# Minibinder designs against a Sphingomonas DUF3168 protein

The binder covers a patch of β-strands and neighbouring loops on the DUF3168 domain-containing protein of Sphingomonas carotinifaciens. Aromatic and small nonpolar side chains share this surface with several arginines.

Target sequence: MSAREAVGRGVLAALQGMAGCPVFDAAPARARVPFGVVSEPVLLPWPASGVEGWEARVTLVLSDEGERPVRLRTLAAAAEGVALPSVIEGWRVAGWRLVRSRMVRGSAGRWTATLEWVARVFRAEG

The starting minibinder, 81 residues long: SIAAFIKKGLKKAAKKLEGFDDDVFDPFDNSPLFDIFFEVIGELDDGDDEESKKAKLALANKFFDLRVASSSLEDFKKALQ

This is the structural model for those sequences.
């Protein structure tokens, strides 16, 4: 399994287990707030002498509505604390770090929280 | 042998960690430890043949297993020796 697929599946599963709302891997045609959408990972080679390694950036966008974002703040805090298993589909997780968390008020009482992580993984089998 | 390569690599990593405090032992992000570790691998062997790659991967897996099994930087440093 590729690093892209492994990271994507592992992050989605971790967020679905911990976020406190439905989390999808693509924007749903119809979904009631609150919900989250996780991006396809963006991969860069992670230089590792003799070992296949990748750095993967993953973005979660949580959506909610209301006059104040009390519920969204709770969901974002839960997501910020999410952990990955040490191994995902034959890839060892060497790093997992939240690099950005921001909350933005949209139109018509809508709110979004955008969270970004960087994962570093290397293939467990040669 | 791969076992000798692993032992040498773990000892070299332990020596490099003497100058570091608990900040590098993050339960969610092992990137600082792995930066140090892959520096060690490169210093020991920069070959690209299959035997070199196999030994390096075995060392990387061993380092990872020891990290996952350790609950503190102190325990991890002991495990490397």
């Amino acid at each position: 399994m590729s690093a892209r697929e492994a990271v994507g599946r592992g992050v989605l599963a971790a967020l679905q287990g911990m976020a406190g709302c439905p989390v999808f891997d693509a924007a749903p045609a119809r979904a009631r707030v609150p919900f989250g959408v996780v991006s396809e990972p963006v991969l860069l080679p992670w230089p590792a002498s003799g070992v296949e390694g990748w750095e993967a950036r993953v973005t979660l966008v949580l959506s909610d509505e209301g006059e104040r974002p009390v519920r969204l703040r709770t969901l974002a805090a839960a997501a910020e604390g999410v952990a990955l298993p040490s191994v995902i589909e034959g890839w060892r997780v060497a790093g997992w770090r939240l690099v950005r968390s921001r909350m933005v008020r949209g139109s018509a009482g809508r709110w979004t929280a955008t969270l970004e992580w960087v994962a570093r993984v290397f293939r467990a089998e040669g | 042998s791969i076992a000798a390569f692993i032992k040498k690599g773990l000892k070299k990593a332990a020596k490099k960690l003497e100058g570091f405090d608990d900040d590098v032992f993050d339960p969610f992000d092992n990137s600082p430890l792995f930066d140090i570790f892959f520096e060690v691998i490169g210093e020991l062997d920069d070959g690209d043949d299959e035997e070199s790659k196999k030994a390096k991967l075995a060392l990387a897996n061993k380092f990872f297993d020891l990290r996952v099994a350790s609950s503190s930087l102190e325990d991890f440093k002991k495990a490397l020796q």

All structures here are modelled, and every statement about binding comes from computation rather than measurement.

At the start, binder residues F28, N30 and S31 make backbone hydrogen bonds with the target strand carrying A94 and W96. On binder helix 2, F34 and F38 lie against target W46, while helix 3 covers target R92 and F122.

## Design 1: F34Q+D65S

F34, on helix 2, rests against target W46, A94 and F122, and D65, on helix 3, forms a salt bridge with target R92. With both replaced, predicted binding is far weaker, and the model finds no reliable placement for the binder. Losing either the nonpolar ring or the charge pair could be responsible. The starting design remains the current lead.

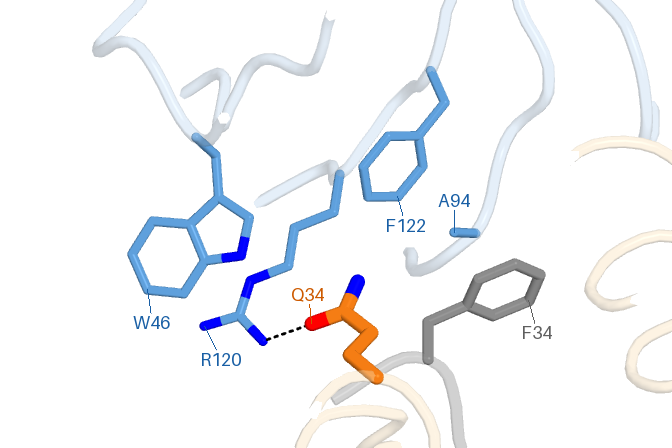
F34Q near target W46, A94, R120 and F122, with the old side chain in gray, the new one in orange and target residues in blue. Each close-up shows one of several predicted models, with close polar atoms joined by dashes; some don't hold up in repeat predictions, and the text doesn't count them.

## Design 2: F28Q+G47D

Both positions lie in binder loops. F28 touches target A83 and bonds through its backbone to target W96, while G47 has no lasting contact. Computed binding goes up, and this becomes the current lead.

Q28 only grazes target A83, and D47 makes no steady contact. Elsewhere, binder N61 settles against target A124, and binder K56 loses its hydrogen bond to target S49. The ring at position 28 seems dispensable, but these contacts do not clearly explain the gain.

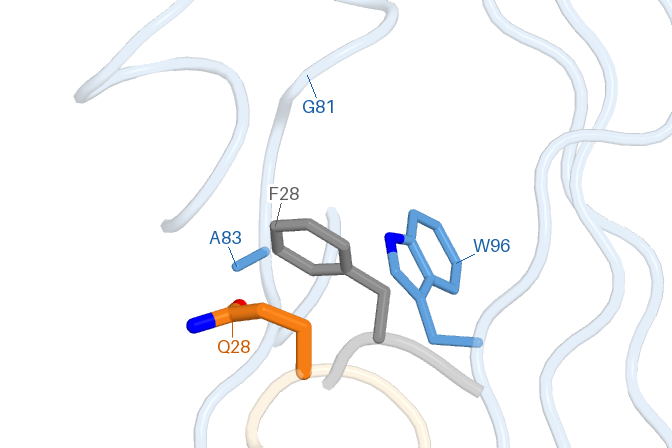
F28Q beside target G81, A83 and W96.

## Design 3: F38Y+K54N

In the current lead, F38 on helix 2 nestles among target W46, P47 and V51, while K54 on helix 3 has no stable partner. Predicted affinity decreases sharply, leaving no trustworthy bound structure. A hydroxyl may suit this nonpolar site poorly, though the pair does not separate the two changes.

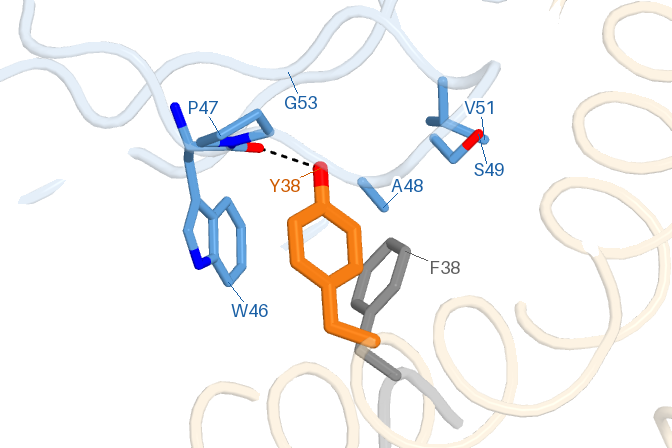
F38Y with target residues including W46, P47 and V51.

## Design 4: A58Y+N61H

On helix 3, A58 brushes target E125. N61 lies against target R92, A124 and E125, hydrogen bonding to R92 and the E125 backbone. The pair is predicted to be severely damaging, and the binder cannot be placed with confidence. Histidine may miss the hydrogen-bond geometry of asparagine, or tyrosine may crowd the target's terminal loop.

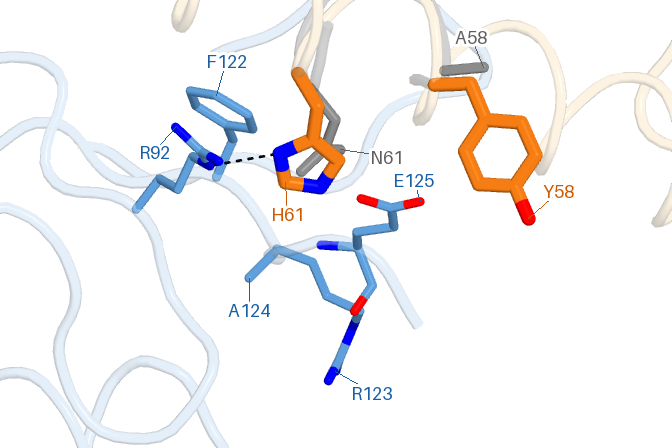
N61H and A58Y near target R92 and F122 through E125.

## Design 5: D35L+F64L

D35, on helix 2, pairs its charge with target R120. F64, on helix 3, fits among target S86, V87, R92, V93 and F122. Computed binding goes down steeply, and no dependable complex emerges. Leucine cannot form the salt bridge and probably fills the ring's site less well, so either change could matter.

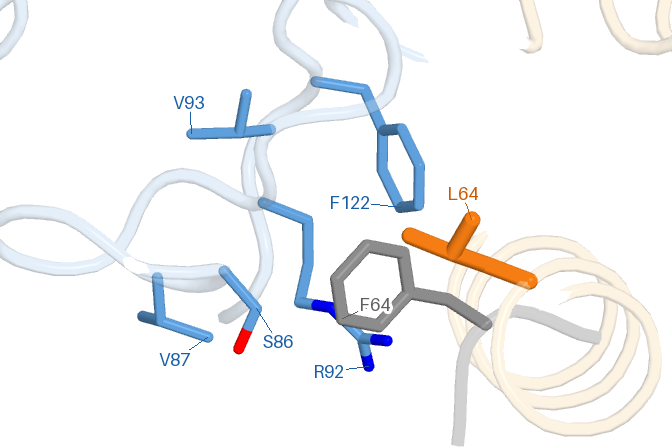
F64L among target S86, V87, R92, V93 and F122.

## Design 6: S31T+F38L+A58V

S31, early in helix 2, shares a backbone hydrogen bond with target A94. F38 contacts target W46, P47 and V51, and A58 just reaches target E125. Predicted binding is weaker than for the current lead.

T31 keeps the backbone bond, V58 meets target E125 more fully, and binder F64 adds contact with target A94. L38, however, only skims target W46. Poorer coverage there plausibly outweighs the additions.

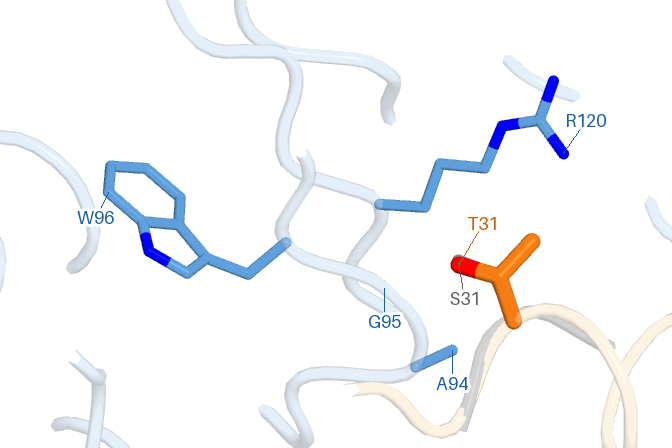
S31T alongside target A94, G95, W96 and R120.

## Design 7: D29Q+K54R+N61H

Loop residue D29 leans on target W96 and bonds to its backbone. K54 has no steady contact, and N61 hydrogen bonds to target R92 and E125. Predicted affinity decreases greatly, and the binding geometry is uncertain. N61H is shared with design 4, which casts suspicion on it, although neither design tests it alone.

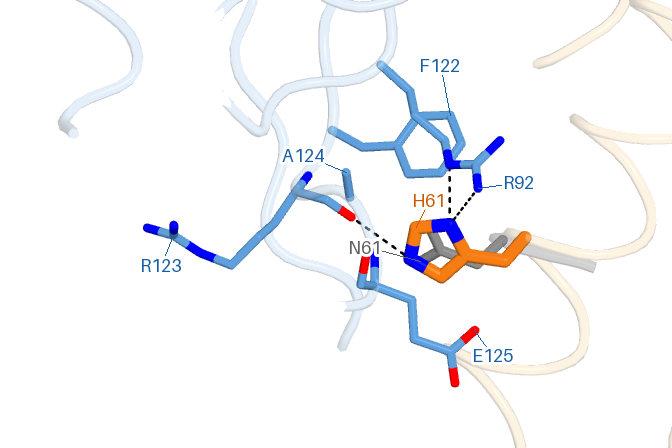
N61H near target R92, F122, R123, A124 and E125.

## Design 8: F38Y

This single change adds a hydroxyl to the ring lying against target W46, P47 and V51. It is predicted to be strongly damaging.

Y38 hydrogen bonds to target W46 and touches target W46, P47 and A48, but no longer V51. The hydroxyl may shift the ring from its nonpolar seat, at a cost the new bond does not repay. This change alone could account for design 3.

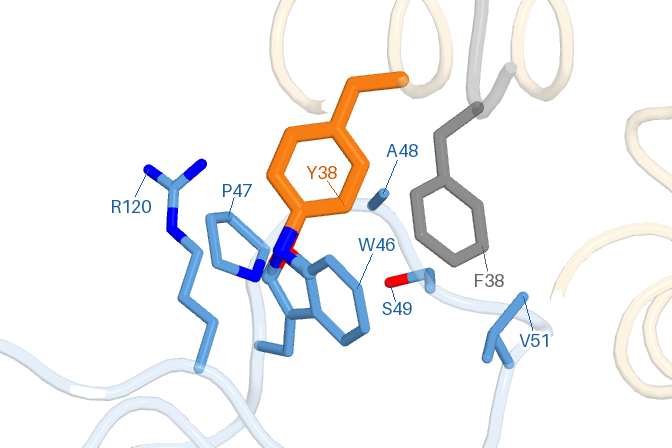
F38Y with target W46, P47, A48, S49, V51 and R120.

## Design 9: S31N+F38L

S31 holds the backbone of target A94, and F38 covers target W46, P47 and V51. With these changes, computed binding goes down.

N31 bonds to target R120 instead, and binder D29 and N30 also lose their bonds to the target backbone. L38 touches target W46 and A48, leaving target V51 to binder I41. A loosened hold on the strand is a likely cost, and the smaller side chain at 38 may contribute.

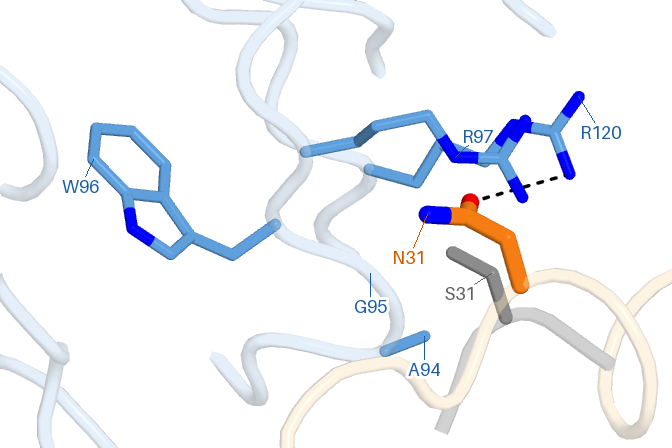
S31N beside target A94 through R97 and R120.

## Design 10: G42K

G42 sits on helix 2 without any persistent target contact. Lysine is predicted to be tolerated, with binding about level. It finds no partner either, which probably explains the lack of effect. Design 2 stays the current lead.

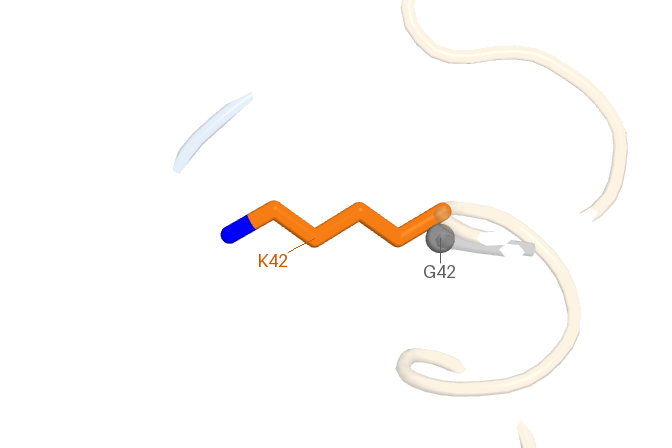
G42K, with no target residue near enough to draw.

## Design 11: R67V

R67, on helix 3, does not steadily engage the target. Predicted affinity increases, and R67V joins the current lead.

V67 also stays off the target. Elsewhere, binder F38 reaches target F122 and binder K56 regains its bond to target S49, while binder N30 and N61 lose some contact with target A94 and A124, respectively. The benefit may be indirect, perhaps through the way the helices settle.

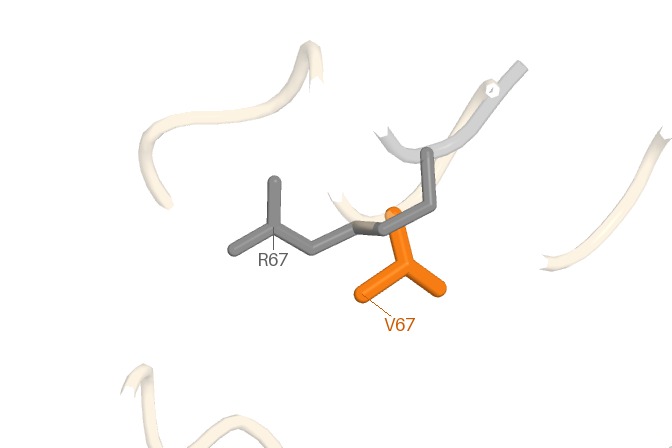
R67V, with no target residue within drawing range.

## Design 12: F37L+F64H

F37, on helix 2, has no regular target contact, whereas F64 is surrounded by target S86, V87, R92, V93 and F122. The pair is predicted to be advantageous, and both changes are carried forward.

H64 stays against target S86, R92 and F122, adding hydrogen bonds to R92 and the backbones of S86 and V93. Binder V68 now meets target S86, although F38 loses target F122 and N61 loses a bond to the target A124 backbone. L37 remains unengaged. Histidine plausibly keeps a flat ring while satisfying nearby polar groups, but a contribution from F37L cannot be excluded.

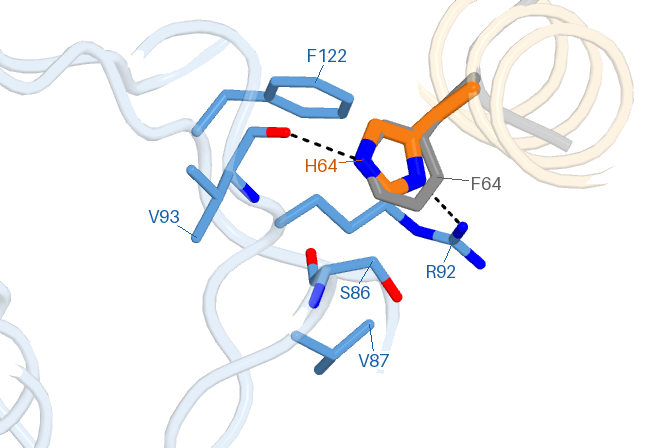
F64H among target S86, V87, R92, V93 and F122.

## Design 13: D29A+F34Y+N61M

D29 now contacts target W96 and forms a salt bridge with target R97. F34 rests on target W46, A94 and F122, and N61 bonds to target R92. Predicted binding is weaker.

A29 loses the salt bridge and scarcely reaches target W96, and binder N30 loses its backbone bond to target A94. Y34 keeps the same neighbours, while M61 touches target R92 and A124, with a backbone hydrogen bond to R92. Lost polar side-chain interactions are a plausible cause, though no change is isolated.

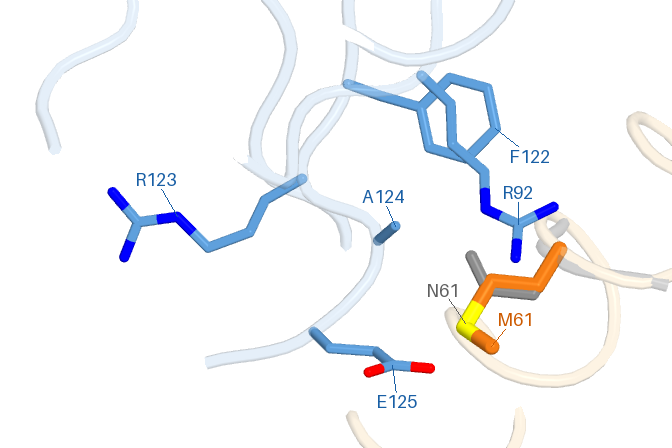
N61M near target R92 and F122 through E125.

## Design 14: G19K+D46P

Neither of these binder loop residues has a lasting target contact. Computed binding is essentially unchanged. K19 and P46 are similarly unengaged, which may explain why, although binder S31 gains contact with target R120. Design 12 remains the current lead.

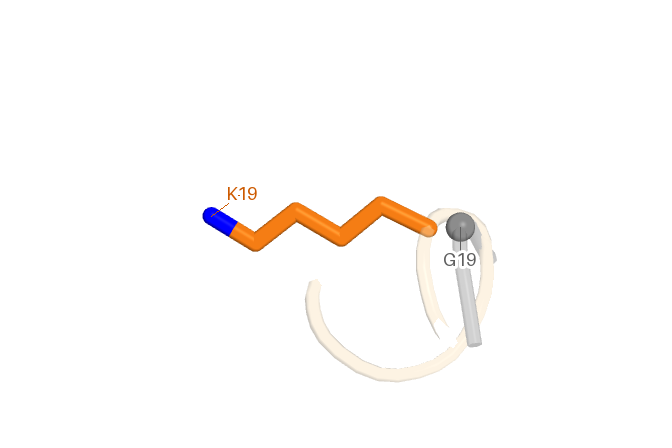
G19K, with no target residue close enough to show.

## Design 15: D46P+D48N+E74S

Loop residue D48 lightly touches target G50, while D46 and helix 4 residue E74 have no steady contacts. Predicted binding is stronger, and all three changes enter the current lead.

N48 hydrogen bonds to target S49 and the G50 backbone, while P46 and S74 stay off the target. Binder L57 gains contact with target A124, and N61 adds backbone-mediated bonds with target R92 and A124. Unlike aspartate, asparagine has a side chain that donates hydrogen bonds as well as accepting them. D48N is therefore the likeliest contributor, though it is not tested alone.

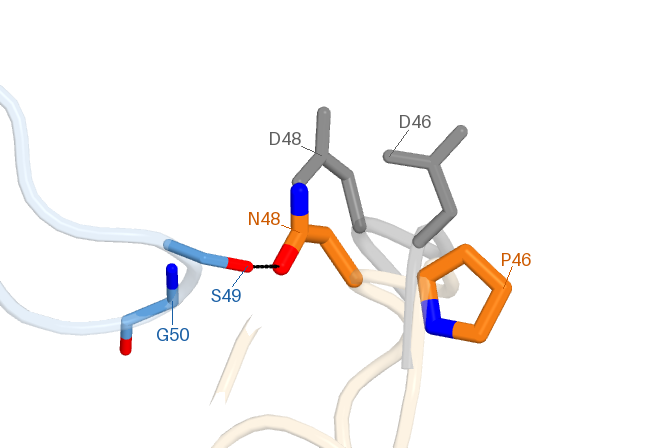
D48N and D46P beside target S49 and G50.

## Design 16: D29E+A60V

D29 lies against target W96 and pairs with target R97, and A60 on helix 3 faces target F122. The combination is predicted to be damaging.

E29 touches target G95 and R97 and bonds to the W96 backbone, but the salt bridge is gone. V60 still meets target F122, while binder F38 loses target V51. Glutamate may be too long for the charge pair, or valine's bulk may disturb nearby contacts.

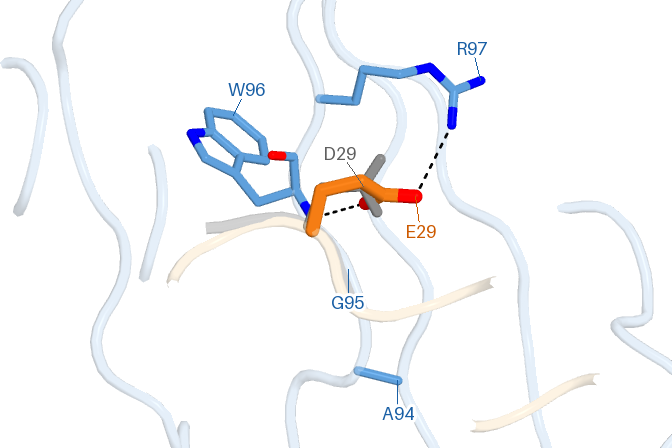
D29E along target A94, G95, W96 and R97.

## Design 17: K56H+L57T+H64D

On helix 3, K56 bonds to target S49, L57 rests on target A124 and E125, and H64 bonds to target S86, R92 and V93. Computed binding goes down by a wide margin.

H56 touches target G50, and T57 makes only glancing contacts. D64 forms a salt bridge with target R92 but lacks histidine's bonds to the target backbone. Binder V68 and D29 also come away from target S86 and W96, respectively. The new charge pair apparently cannot offset these combined losses.

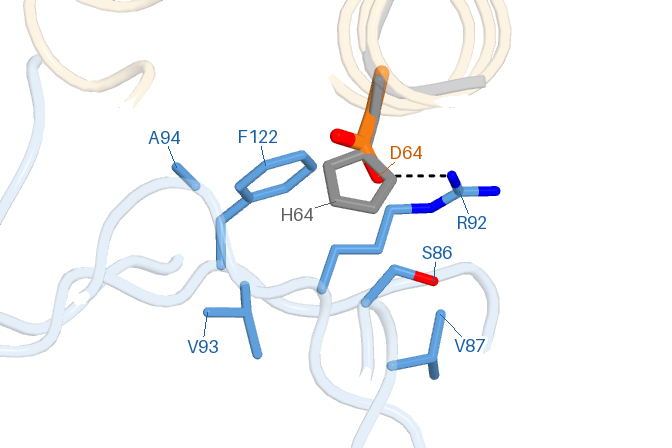
H64D among target S86, V87, R92, V93, A94 and F122.

## The resulting binder: F28Q+F37L+D46P+G47D+D48N+F64H+R67V+E74S

Design 15 is the best overall, with a confidently modelled interface and far stronger predicted binding than the start.

Final sequence: SIAAFIKKGLKKAAKKLEGFDDDVFDPQDNSPLFDILFEVIGELDPDNDEESKKAKLALANKFHDLVVASSSLSDFKKALQ

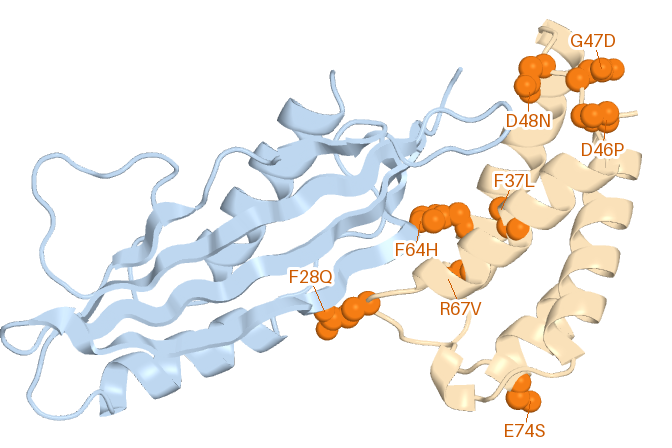
The final complex, with the target in pale blue, the binder in pale orange and side chains that differ from the start as orange spheres.

## What this target wants from a binder

The predictions favor a nonpolar centre, with binder F34 and F38 against target W46 and a small A60 against target F122. Position 38 gives the clearest evidence: tyrosine alone greatly weakens predicted binding, and both designs containing leucine there fall behind.

Around that centre, they favor well-placed polar groups. Binder residues 28 to 31 hold the target strand through backbone hydrogen bonds, and aspartates at 29, 35 and 65 pair with target R97, R120 and R92. Asparagine appears to suit position 61, beside target R92, and position 48, which joins binder K56 at target S49. At 64, the preferred design has a ring that can hydrogen bond. Away from the interface, valine is favored over arginine at 67.

The predictions argue against adding a hydroxyl at 38, removing the rings at 34, 38 or 64, replacing D29 or N61, and loosening the backbone pairing. Most of these cautions rest on combined changes, so they are less certain than the result for F38Y.